Side-chain replacements in a nanobody against an NAD(P)-binding domain

The surface this nanobody covers is made of loops and helices, with an arginine-rich region beside a pair of acidic residues and a nonpolar stretch of methionine, phenylalanine and proline. It belongs to an NAD(P)-binding domain-containing protein from the Terrabacteria group. All structures and changes in binding described here are computed, not measured.

Target sequence: MVSLEIQEDQMINVLVLGATGRTGRLIIDELIKQDSVQILAGLRKESDKARLAPLRKAVRSTVIDIEDEGKLQRVLHDHDIDIVVQAIRLREDIPDDALVQLEQRLRQAFPFSKEFRIVTVGGAGALRLENGQRFWETDCFPAMTLPRGAAHAKLRDYLEESSLKDSWTYLIPPPVYRPDGNRTGSYQRHSPTMAEDFFLKKEISYADFALAVADAVVKEWRGTYLISI

Starting nanobody: QVQLVESGGGLVQAGDSLRLSCAASGRTLSIINNGWFRQAPGKERERVASIDRVDDITDYADSVKGRFTISRDNAKRTLYLQMNTLKPEDTAVYYCAAQENVLTEYWGQGTQVTVSS

The predicted pose of the binder on its target:
């Protein structure tokens, strides 16, 4: 009897942005396992729907332009979205505030008085080091990842310095983050600190990180966490 | 150890095409990103093209979009840059790069491309 009430009165409507990427598909496959979750996959274009075919089962999808606040507003309202999972992989040559701008557009697009949360796949560039630097500022940080690293650091600071504490989750994978790594079914959740150097030696697979993201949605995690094996 | 070696540079005239190659040797790596960068005299090194090897997504600098194509051949461990409709502004040393993870990135020594008007 509890399962019927959960399906109707306690369903969580989740929009996944970046749904057709490796991370997004892995997150969707974990969320599919949760009876309390209804999933909407955000697509950049209709032809990307075919990339969802390998999922465990079919999910609903819609085309979204993340630069169009009006389109976002329609999707969030029409599907009664409770949670956005933001798993977008940034392109090159973006402003370093691009993720903050996306966060603000998403929040502005939600209906007035709607209780919502945004769960973000973070980046290791946002880590804080003992010497006062952010990891993206170090000499060892790769040039090819630099714009994404800087953007994630700005987003982390925006979220942590804001009065938005109860409406966001920011999950940071370690620098050794393996796309083809095995799913072990476990992870460790670490609290953020001002000196996160220990985390530079950690690792995780995309599959196990996706499990942590799905748990963050279902168990309503709030704030920043560092996620490793 | 991993080594990247670029080849295929040279002197050409405006409008010509060149194909750059970047051969990897040494340990086999799980690469997450590849890229071509260039540095003209007196200028900062800039990204020309990149490929996300996780999802096979390519990205190009605006100045080369539509003219350059990045590609790869995994069997040969080789990255390519096809450069069409070359302009004098494309004159630079071209470098290839491979990223294994956020801690590890490899660079070649560079190959000169000179485009005369």
């Amino acid at each position: 009897m509890v399962s019927l009430e959960i399906q109707e009165d306690q369903m969580i409507n989740v929009l996944v942005l970046g749904a057709t990427g490796r991370t997004g598909r892995l997150i969707i496959d974990e969320l599919i396992k949760q009876d309390s979750v209804q999933i909407l996959a955000g697509l950049r274009k209709e032809s990307d729907k075919a990339r969802l075919a390998p999922l465990r089962k079919a999910v609903r999808s819609t085309v979204i332009d993340i630069e169009d606040e009006g389109k976002l507003q329609r999707v969030l309202h029409d599907h009664d979205i409770d949670i956005v999972v933001q798993a977008i992989r940034l392109r090159e040559d973006i402003p370093d505030d691009a993720l903050v701008q996306l966060e603000q557009r998403l929040r502005q697009a939600f209906p007035f008085s709607k209780e919502f949360r945004i769960v973000t796949v973070g980046g290791a560039g946002a880590l804080r080091l003992e010497n006062g630097q952010r990891f993206w500022e170090t000499d060892c940080f790769p040039a090819m990842t630099l714009p994404r690293g800087a953007a994630h650091a700005k987003l982390r600071d925006y979220l942590e310095e804001s009065s938005l504490k109860d409406s966001w989750t920011y999950l940071i994978p370690p620098p050794v983050y393996r796309p083809d790594g095995n799913r072990t079914g476990s992870y460790q959740r670490h609290s953020p600190t001002m000196a996160e150097d220990f985390f530079l030696k950690k690792e995780i697979s995309y599959a196990d990180f996706a499990l942590a993201v799905a748990d963050a949605v279902v168990k309503e995690w709030r704030g920043t966490y560092l996620i490793s094996i | 150890q991993v080594q990247l070696v670029e080849s295929g540079g040279g002197l050409v005239q405006a409008g010509d095409s060149l194909r750059l190659s970047c051969a990897a040797s040494g340990r086999t790596l799980s690469i997450i990103n590849n890229g071509w960068f260039r540095q003209a005299p007196g200028k900062e090194r800039e990204r020309v093209a990149s490929i996300d090897r996780v999802d096979d997504i390519t990205d190009y600098a605006d100045s080369v979009k539509g003219r350059f194509t990045i590609s790869r051949d995994n069997a040969k461990r080789t990255l390519y840059l096809q450069m069409n409709t070359l302009k004098p502004e494309d004159t630079a040393v071209y470098y290839c790069a491979a990223q294994e993870n956020v801690l590890t990135e490899y660079w070649g020594q560079g190959t000169q491309v000179t485009v005369s008007s």

Residues are numbered sequentially along each chain, not by an antibody scheme. Each variant is made from the running best, initially the starting nanobody.

1. The binder's Glu105, in CDR3, rests against the target's Pro142, Ala143 and Met144 and hydrogen-bonds to the backbone of the last two. Would E105I disrupt binding to the target?

Prediction: Yes, modelled binding is weaker, and the variant has no reliable bound position. Isoleucine's side chain cannot accept hydrogen bonds, which probably costs the binder its hold on this stretch of backbone.

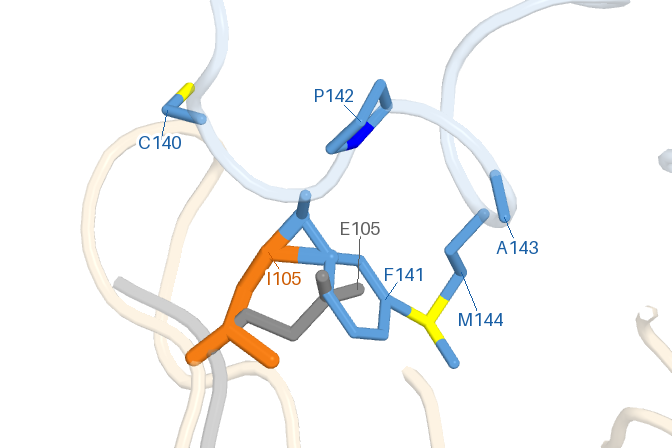
E105I near target residues Cys140 to Met144, with the old side chain gray, the new one orange and the target's residues blue. Throughout, dashed lines are the polar contacts of just the one model drawn; some don't hold up in repeat predictions, and the text doesn't count them.

2. In the binder's CDR1, Ile32 lies against the target's Pro179. Does I32T reduce binding?

Prediction: Yes, it is expected to, and no convincing complex emerges. Threonine is smaller and more polar, so it is likely a poorer partner for the nonpolar proline ring.

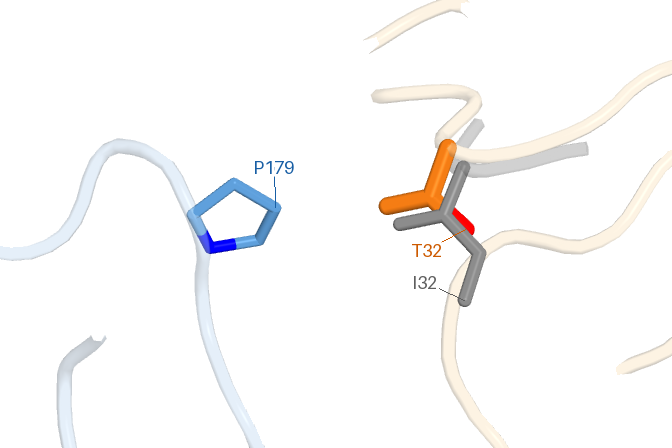
I32T beside the target's Pro179.

3. Ser30, also in CDR1, only grazes the target's Asp180. If S30Y went into the binder, would the complex be more or less stable?

Prediction: Less stable in the model, with the binder's placement uncertain. The ring may be hard to accommodate, but serine's faint contact does not explain the result.

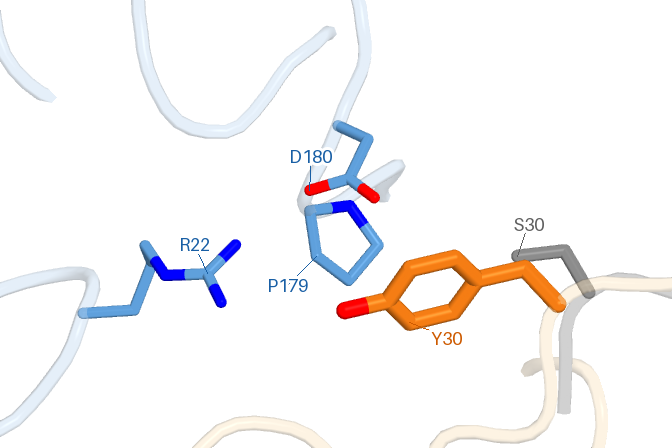
S30Y with the target's Arg22, Pro179 and Asp180.

4. The binder's Ala98, in CDR3, makes marginal contact with the target's Met144. Is A98L a replacement I would regret ordering?

Prediction: Probably; computed binding gets worse, and the binder cannot be placed with confidence. The contacts offer little explanation, though leucine might crowd the base of CDR3.

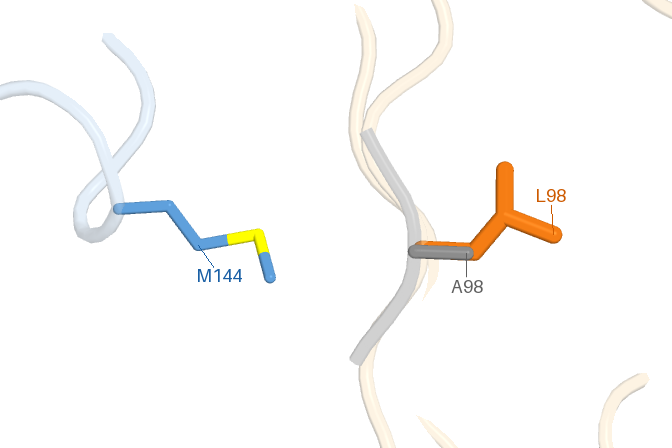
A98L near the target's Met144.

5. Gln99, in the binder's CDR3, sits against the target's Pro142 and Met144. Would the Q99E variant be preferred over the running best?

Prediction: No, the starting nanobody is predicted to bind better and remains the running best. The variant yields no dependable complex. Glutamate keeps glutamine's shape but gives up a hydrogen-bond donor and adds a charge, which may be costly against nonpolar neighbors.

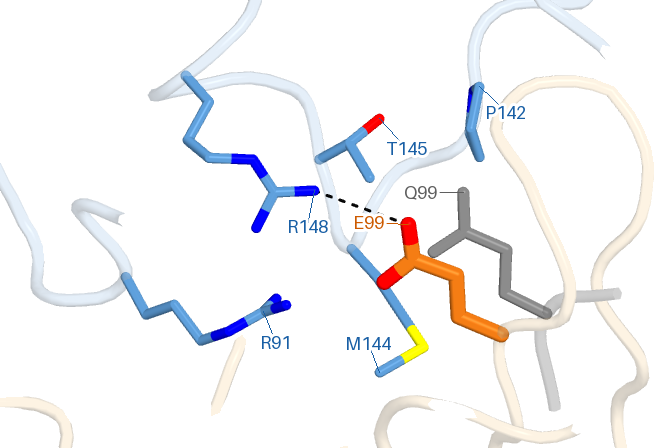
Q99E among the target's Arg91, Pro142, Met144, Thr145 and Arg148.

6. The binder's Ala97, at the start of CDR3, touches the target's Met144. Would A97Y disrupt binding?

Prediction: No, it greatly enhances predicted binding and joins the running best. Tyr97 lies against the target's Met144 and hydrogen-bonds to its backbone. The binder's Arg47 and Ser50 now reach that methionine too, while its Glu105 loses contact with it and no longer packs against the target's Ala143. The gain plausibly comes from enclosing the methionine more fully while satisfying a polar backbone group.

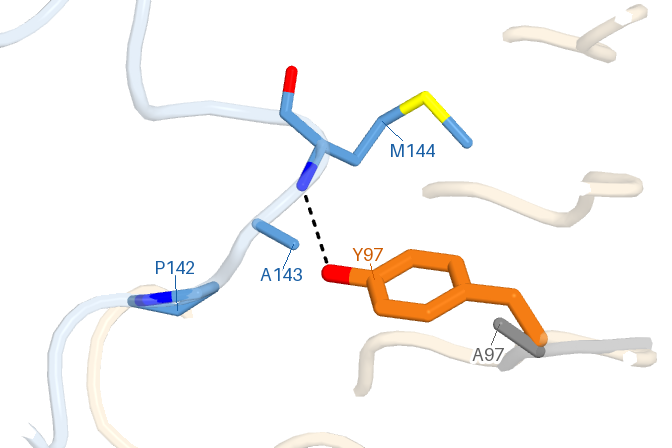
A97Y with the target's Pro142, Ala143 and Met144.

7. In the binder's CDR2, Asp55 touches the target's Gly21 and hydrogen-bonds to the backbone of the target's Arg22. Does D55K reduce binding?

Prediction: Yes, computed binding falls sharply, leaving no trustworthy bound arrangement. Lysine cannot accept a hydrogen bond as aspartate does, and the target's nearby Arg22, Arg25 and Arg51 probably repel it.

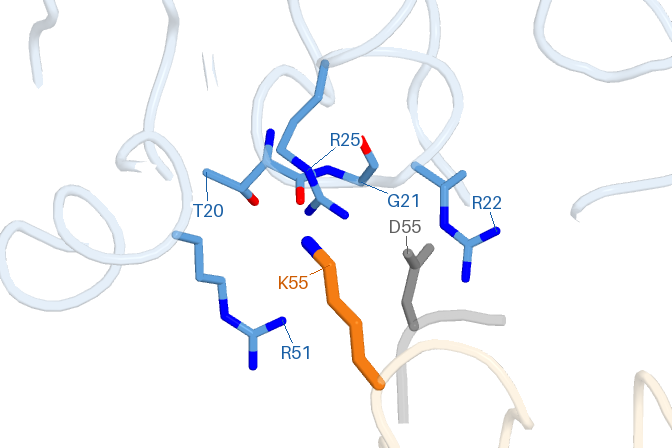
D55K, laid onto the earlier design's pose, with the target's Thr20, Gly21, Arg22, Arg25 and Arg51.

8. The binder's Asn101, in CDR3, rests on the target's Val176. With N101M, would the complex be more or less stable?

Prediction: Much less stable, as modelled. Met101 only brushes the target's Pro142, Val176 and Arg178. The binder's Gln99 loses a hydrogen bond to the target's Thr145, although the binder's Asn33 and Asp59 gain bonds to the target's Arg89 and Glu92, respectively. Asparagine may support a loop shape that methionine does not.

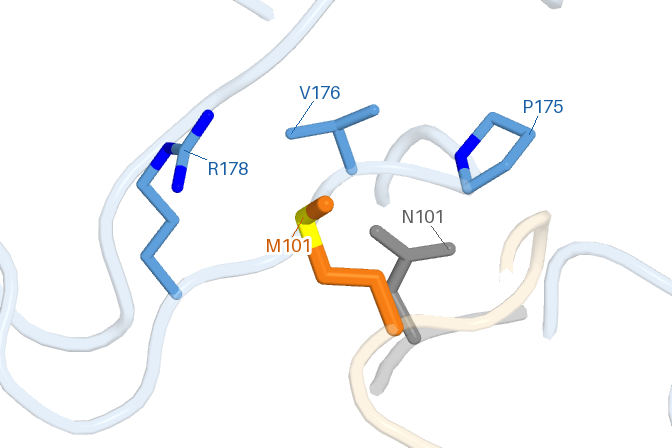
N101M beside the target's Pro175, Val176 and Arg178.

9. In CDR2, the binder's Asp52 forms a salt bridge with the target's Arg89. The binder's Val54 touches the target's Arg22 and Pro179, and its backbone hydrogen-bonds to that arginine. Would I regret ordering D52P and V54P together?

Prediction: Probably; expected binding gets far worse. Pro52 and Pro54 still touch their respective arginines, but the salt bridge, the hydrogen bond and the contact with the target's Pro179 are gone. The binder's Asp55 and Tyr97 also lose their bonds to the target backbone, while its Asn33 and Asp59 gain bonds to the target's Glu92. Lost charge and a stiffened loop could both contribute, and the two replacements cannot be judged separately.

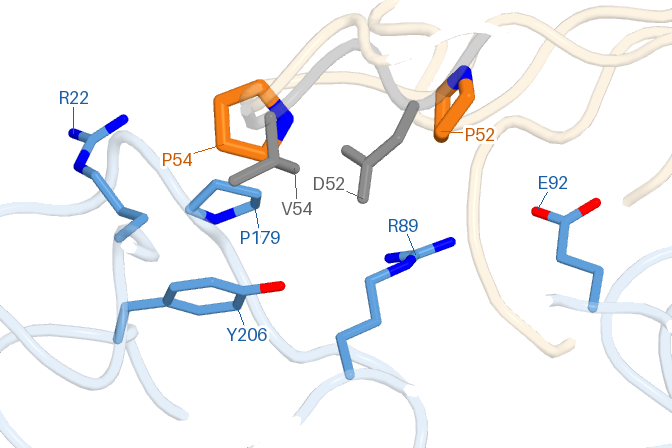
D52P and V54P with the target's Arg22, Arg89, Glu92, Pro179 and Tyr206.

10. The binder's Asn34, in CDR1, skims the target's Met144, and the binder's Ile57, in CDR2, has no consistent target contact. Would a variant with N34L and I57E be preferred over the running best?

Prediction: Yes, it is predicted to bind better, and both replacements are carried forward. Glu57 forms salt bridges with the target's Arg44, Arg51 and Arg91, also packing against the last. Leu34 still hardly reaches the methionine, and the binder's Asn33 gains a hydrogen bond to the target's Arg89. Placing an acid among arginines is an appealing explanation, but neither replacement is tested alone.

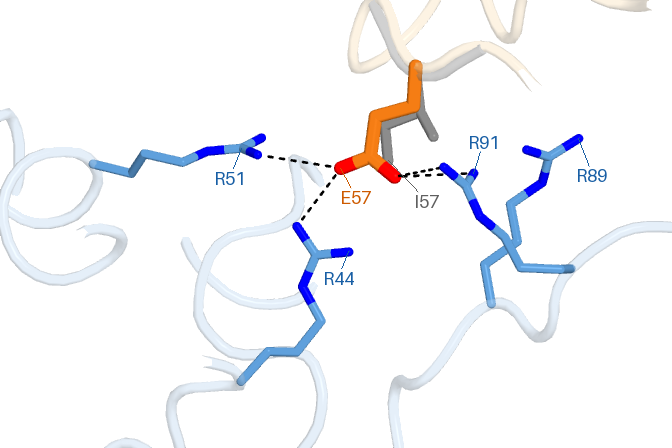
I57E with the target's Arg44, Arg51, Arg89 and Arg91.

11. Ser50, in the binder's CDR2, contacts the target's Met144. Would S50E disrupt binding?

Prediction: Yes, modelled binding is severely disrupted, and no clear docking position remains. Glutamate probably brings too much bulk and charge next to the methionine, and the target's Glu92 may repel it.

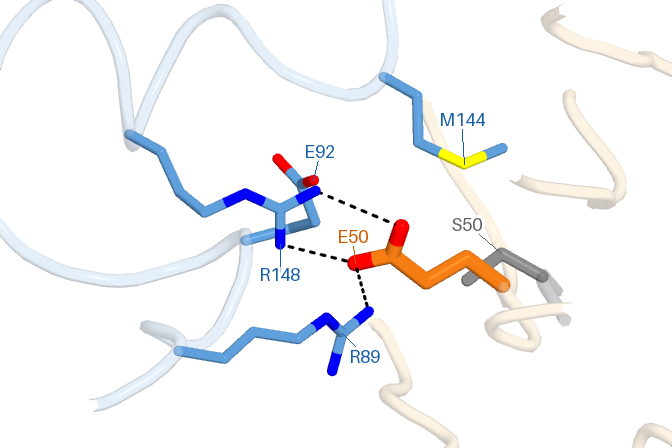
S50E among the target's Arg89, Glu92, Met144 and Arg148.

12. The binder's Val102, in CDR3, nestles against the target's Phe135, Phe141 and Pro175, with a backbone-to-backbone hydrogen bond to that proline. Does V102L reduce binding?

Prediction: No, it increases computed binding and becomes part of the running best. Leu102 keeps those interactions and also reaches the target's Ala124, Pro142 and Thr145. One extra carbon seems to fill this largely nonpolar pocket better without disturbing the backbone pairing.

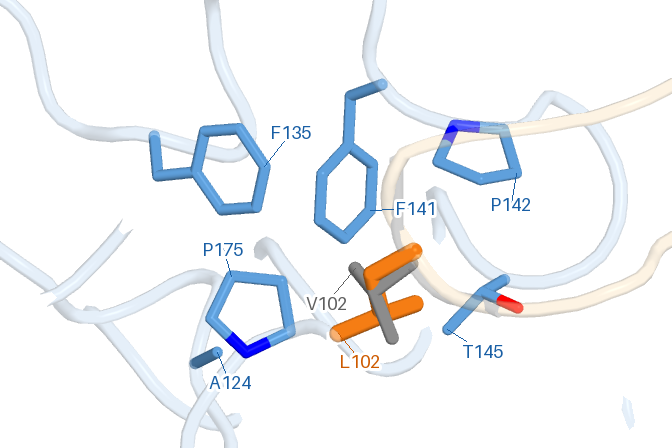
V102L with the target's Ala124, Phe135, Phe141, Pro142, Thr145 and Pro175.

13. Next door in CDR3, the binder's Asn101 still lies on the target's Val176. If N101G went in, would the complex be more or less stable?

Prediction: The modelled complex is much less stable, and its geometry is uncertain. Glycine removes the side chain and adds flexibility. Since methionine also fares badly, asparagine's particular size and polarity may help hold the loop in shape.

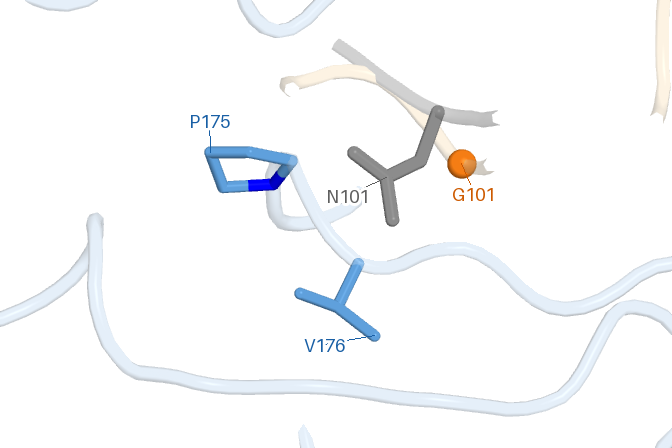
N101G beside the target's Pro175 and Val176.

14. The running best retains Ser50 in CDR2, against the target's Met144. Is S50K something I would regret ordering?

Prediction: Probably; predicted binding gets worse. Lys50 keeps the methionine contact and forms a salt bridge with the target's Glu92, but comes close to the target's positively charged Arg148. The target's Arg89 gains a salt bridge to the binder's Asp55 while losing a hydrogen bond with the binder's Asn33 and packing with its Asp52. The binder's Asp59 also slips off the target's Glu92. Taken with S50E, this suggests that a long side chain of either charge fits poorly between an acid and a base.

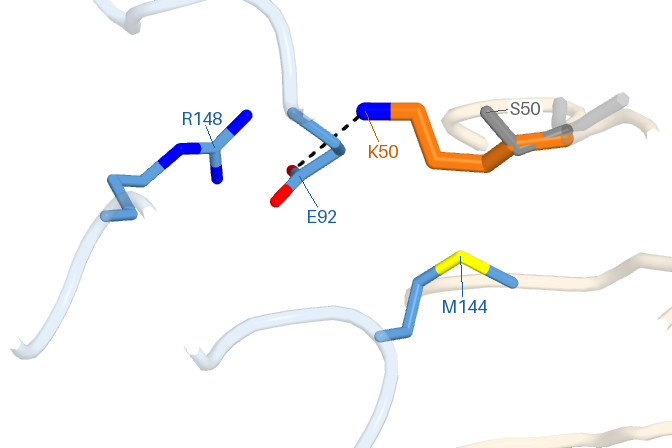
S50K with the target's Glu92, Met144 and Arg148.

15. In CDR3, the binder's Tyr97 touches and hydrogen-bonds to the target's Met144, while the binder's Leu102 occupies the pocket around the target's Phe135, Phe141 and Pro175. Would a variant with Y97G and L102G be preferred over the running best?

Prediction: No, the running best is expected to bind far better, and the variant finds no credible bound position. Stripping both side chains probably removes important packing and loosens CDR3, though the share of each is unknown.

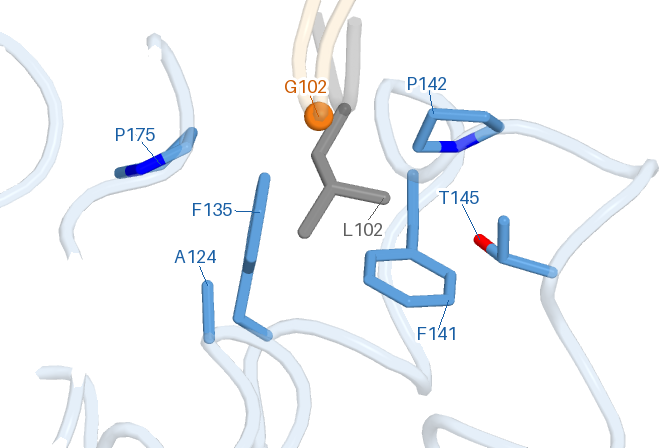
L102G with the target's Ala124, Phe135, Phe141, Pro142, Thr145 and Pro175.

The best design overall is variant 12, carrying N34L, I57E, A97Y and V102L. It is predicted to bind far better than the starting nanobody, and its interface is modelled with confidence.

Final nanobody: QVQLVESGGGLVQAGDSLRLSCAASGRTLSIINLGWFRQAPGKERERVASIDRVDDETDYADSVKGRFTISRDNAKRTLYLQMNTLKPEDTAVYYCYAQENLLTEYWGQGTQVTVSS

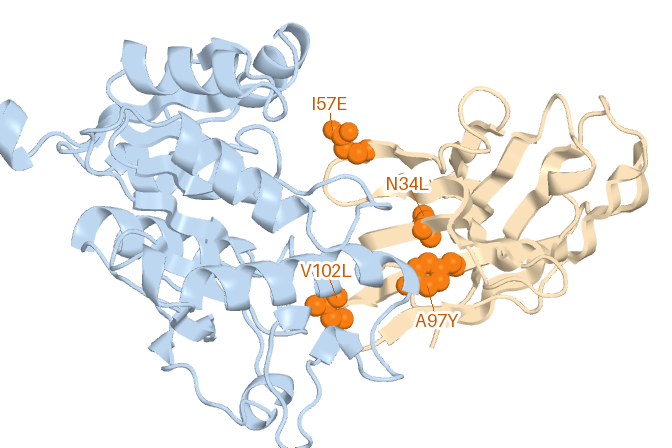
The whole final complex, with the target pale blue, the binder pale orange and side chains that differ from the start as orange spheres.

Against this target, the predictions favor two CDR3 anchors: a tyrosine at position 97 that covers the target's Met144 and bonds to its backbone, and a leucine at 102 that fills the pocket by the target's Phe135, Phe141 and Pro175. Facing the arginine-rich region, they favor an acidic CDR2 with Asp52, Asp55 and Glu57, although the evidence for 52 and 57 comes from paired replacements.

They also favor keeping the binder's supporting residues: nonpolar Ile32, small neutral Ser50, the amides Gln99 and Asn101, and hydrogen-bonding Glu105. They argue against bulk at binder positions 30 and 98, a long charged side chain at 50, a positive charge at 55, paired prolines at 52 and 54, and cutting both anchors down to glycine.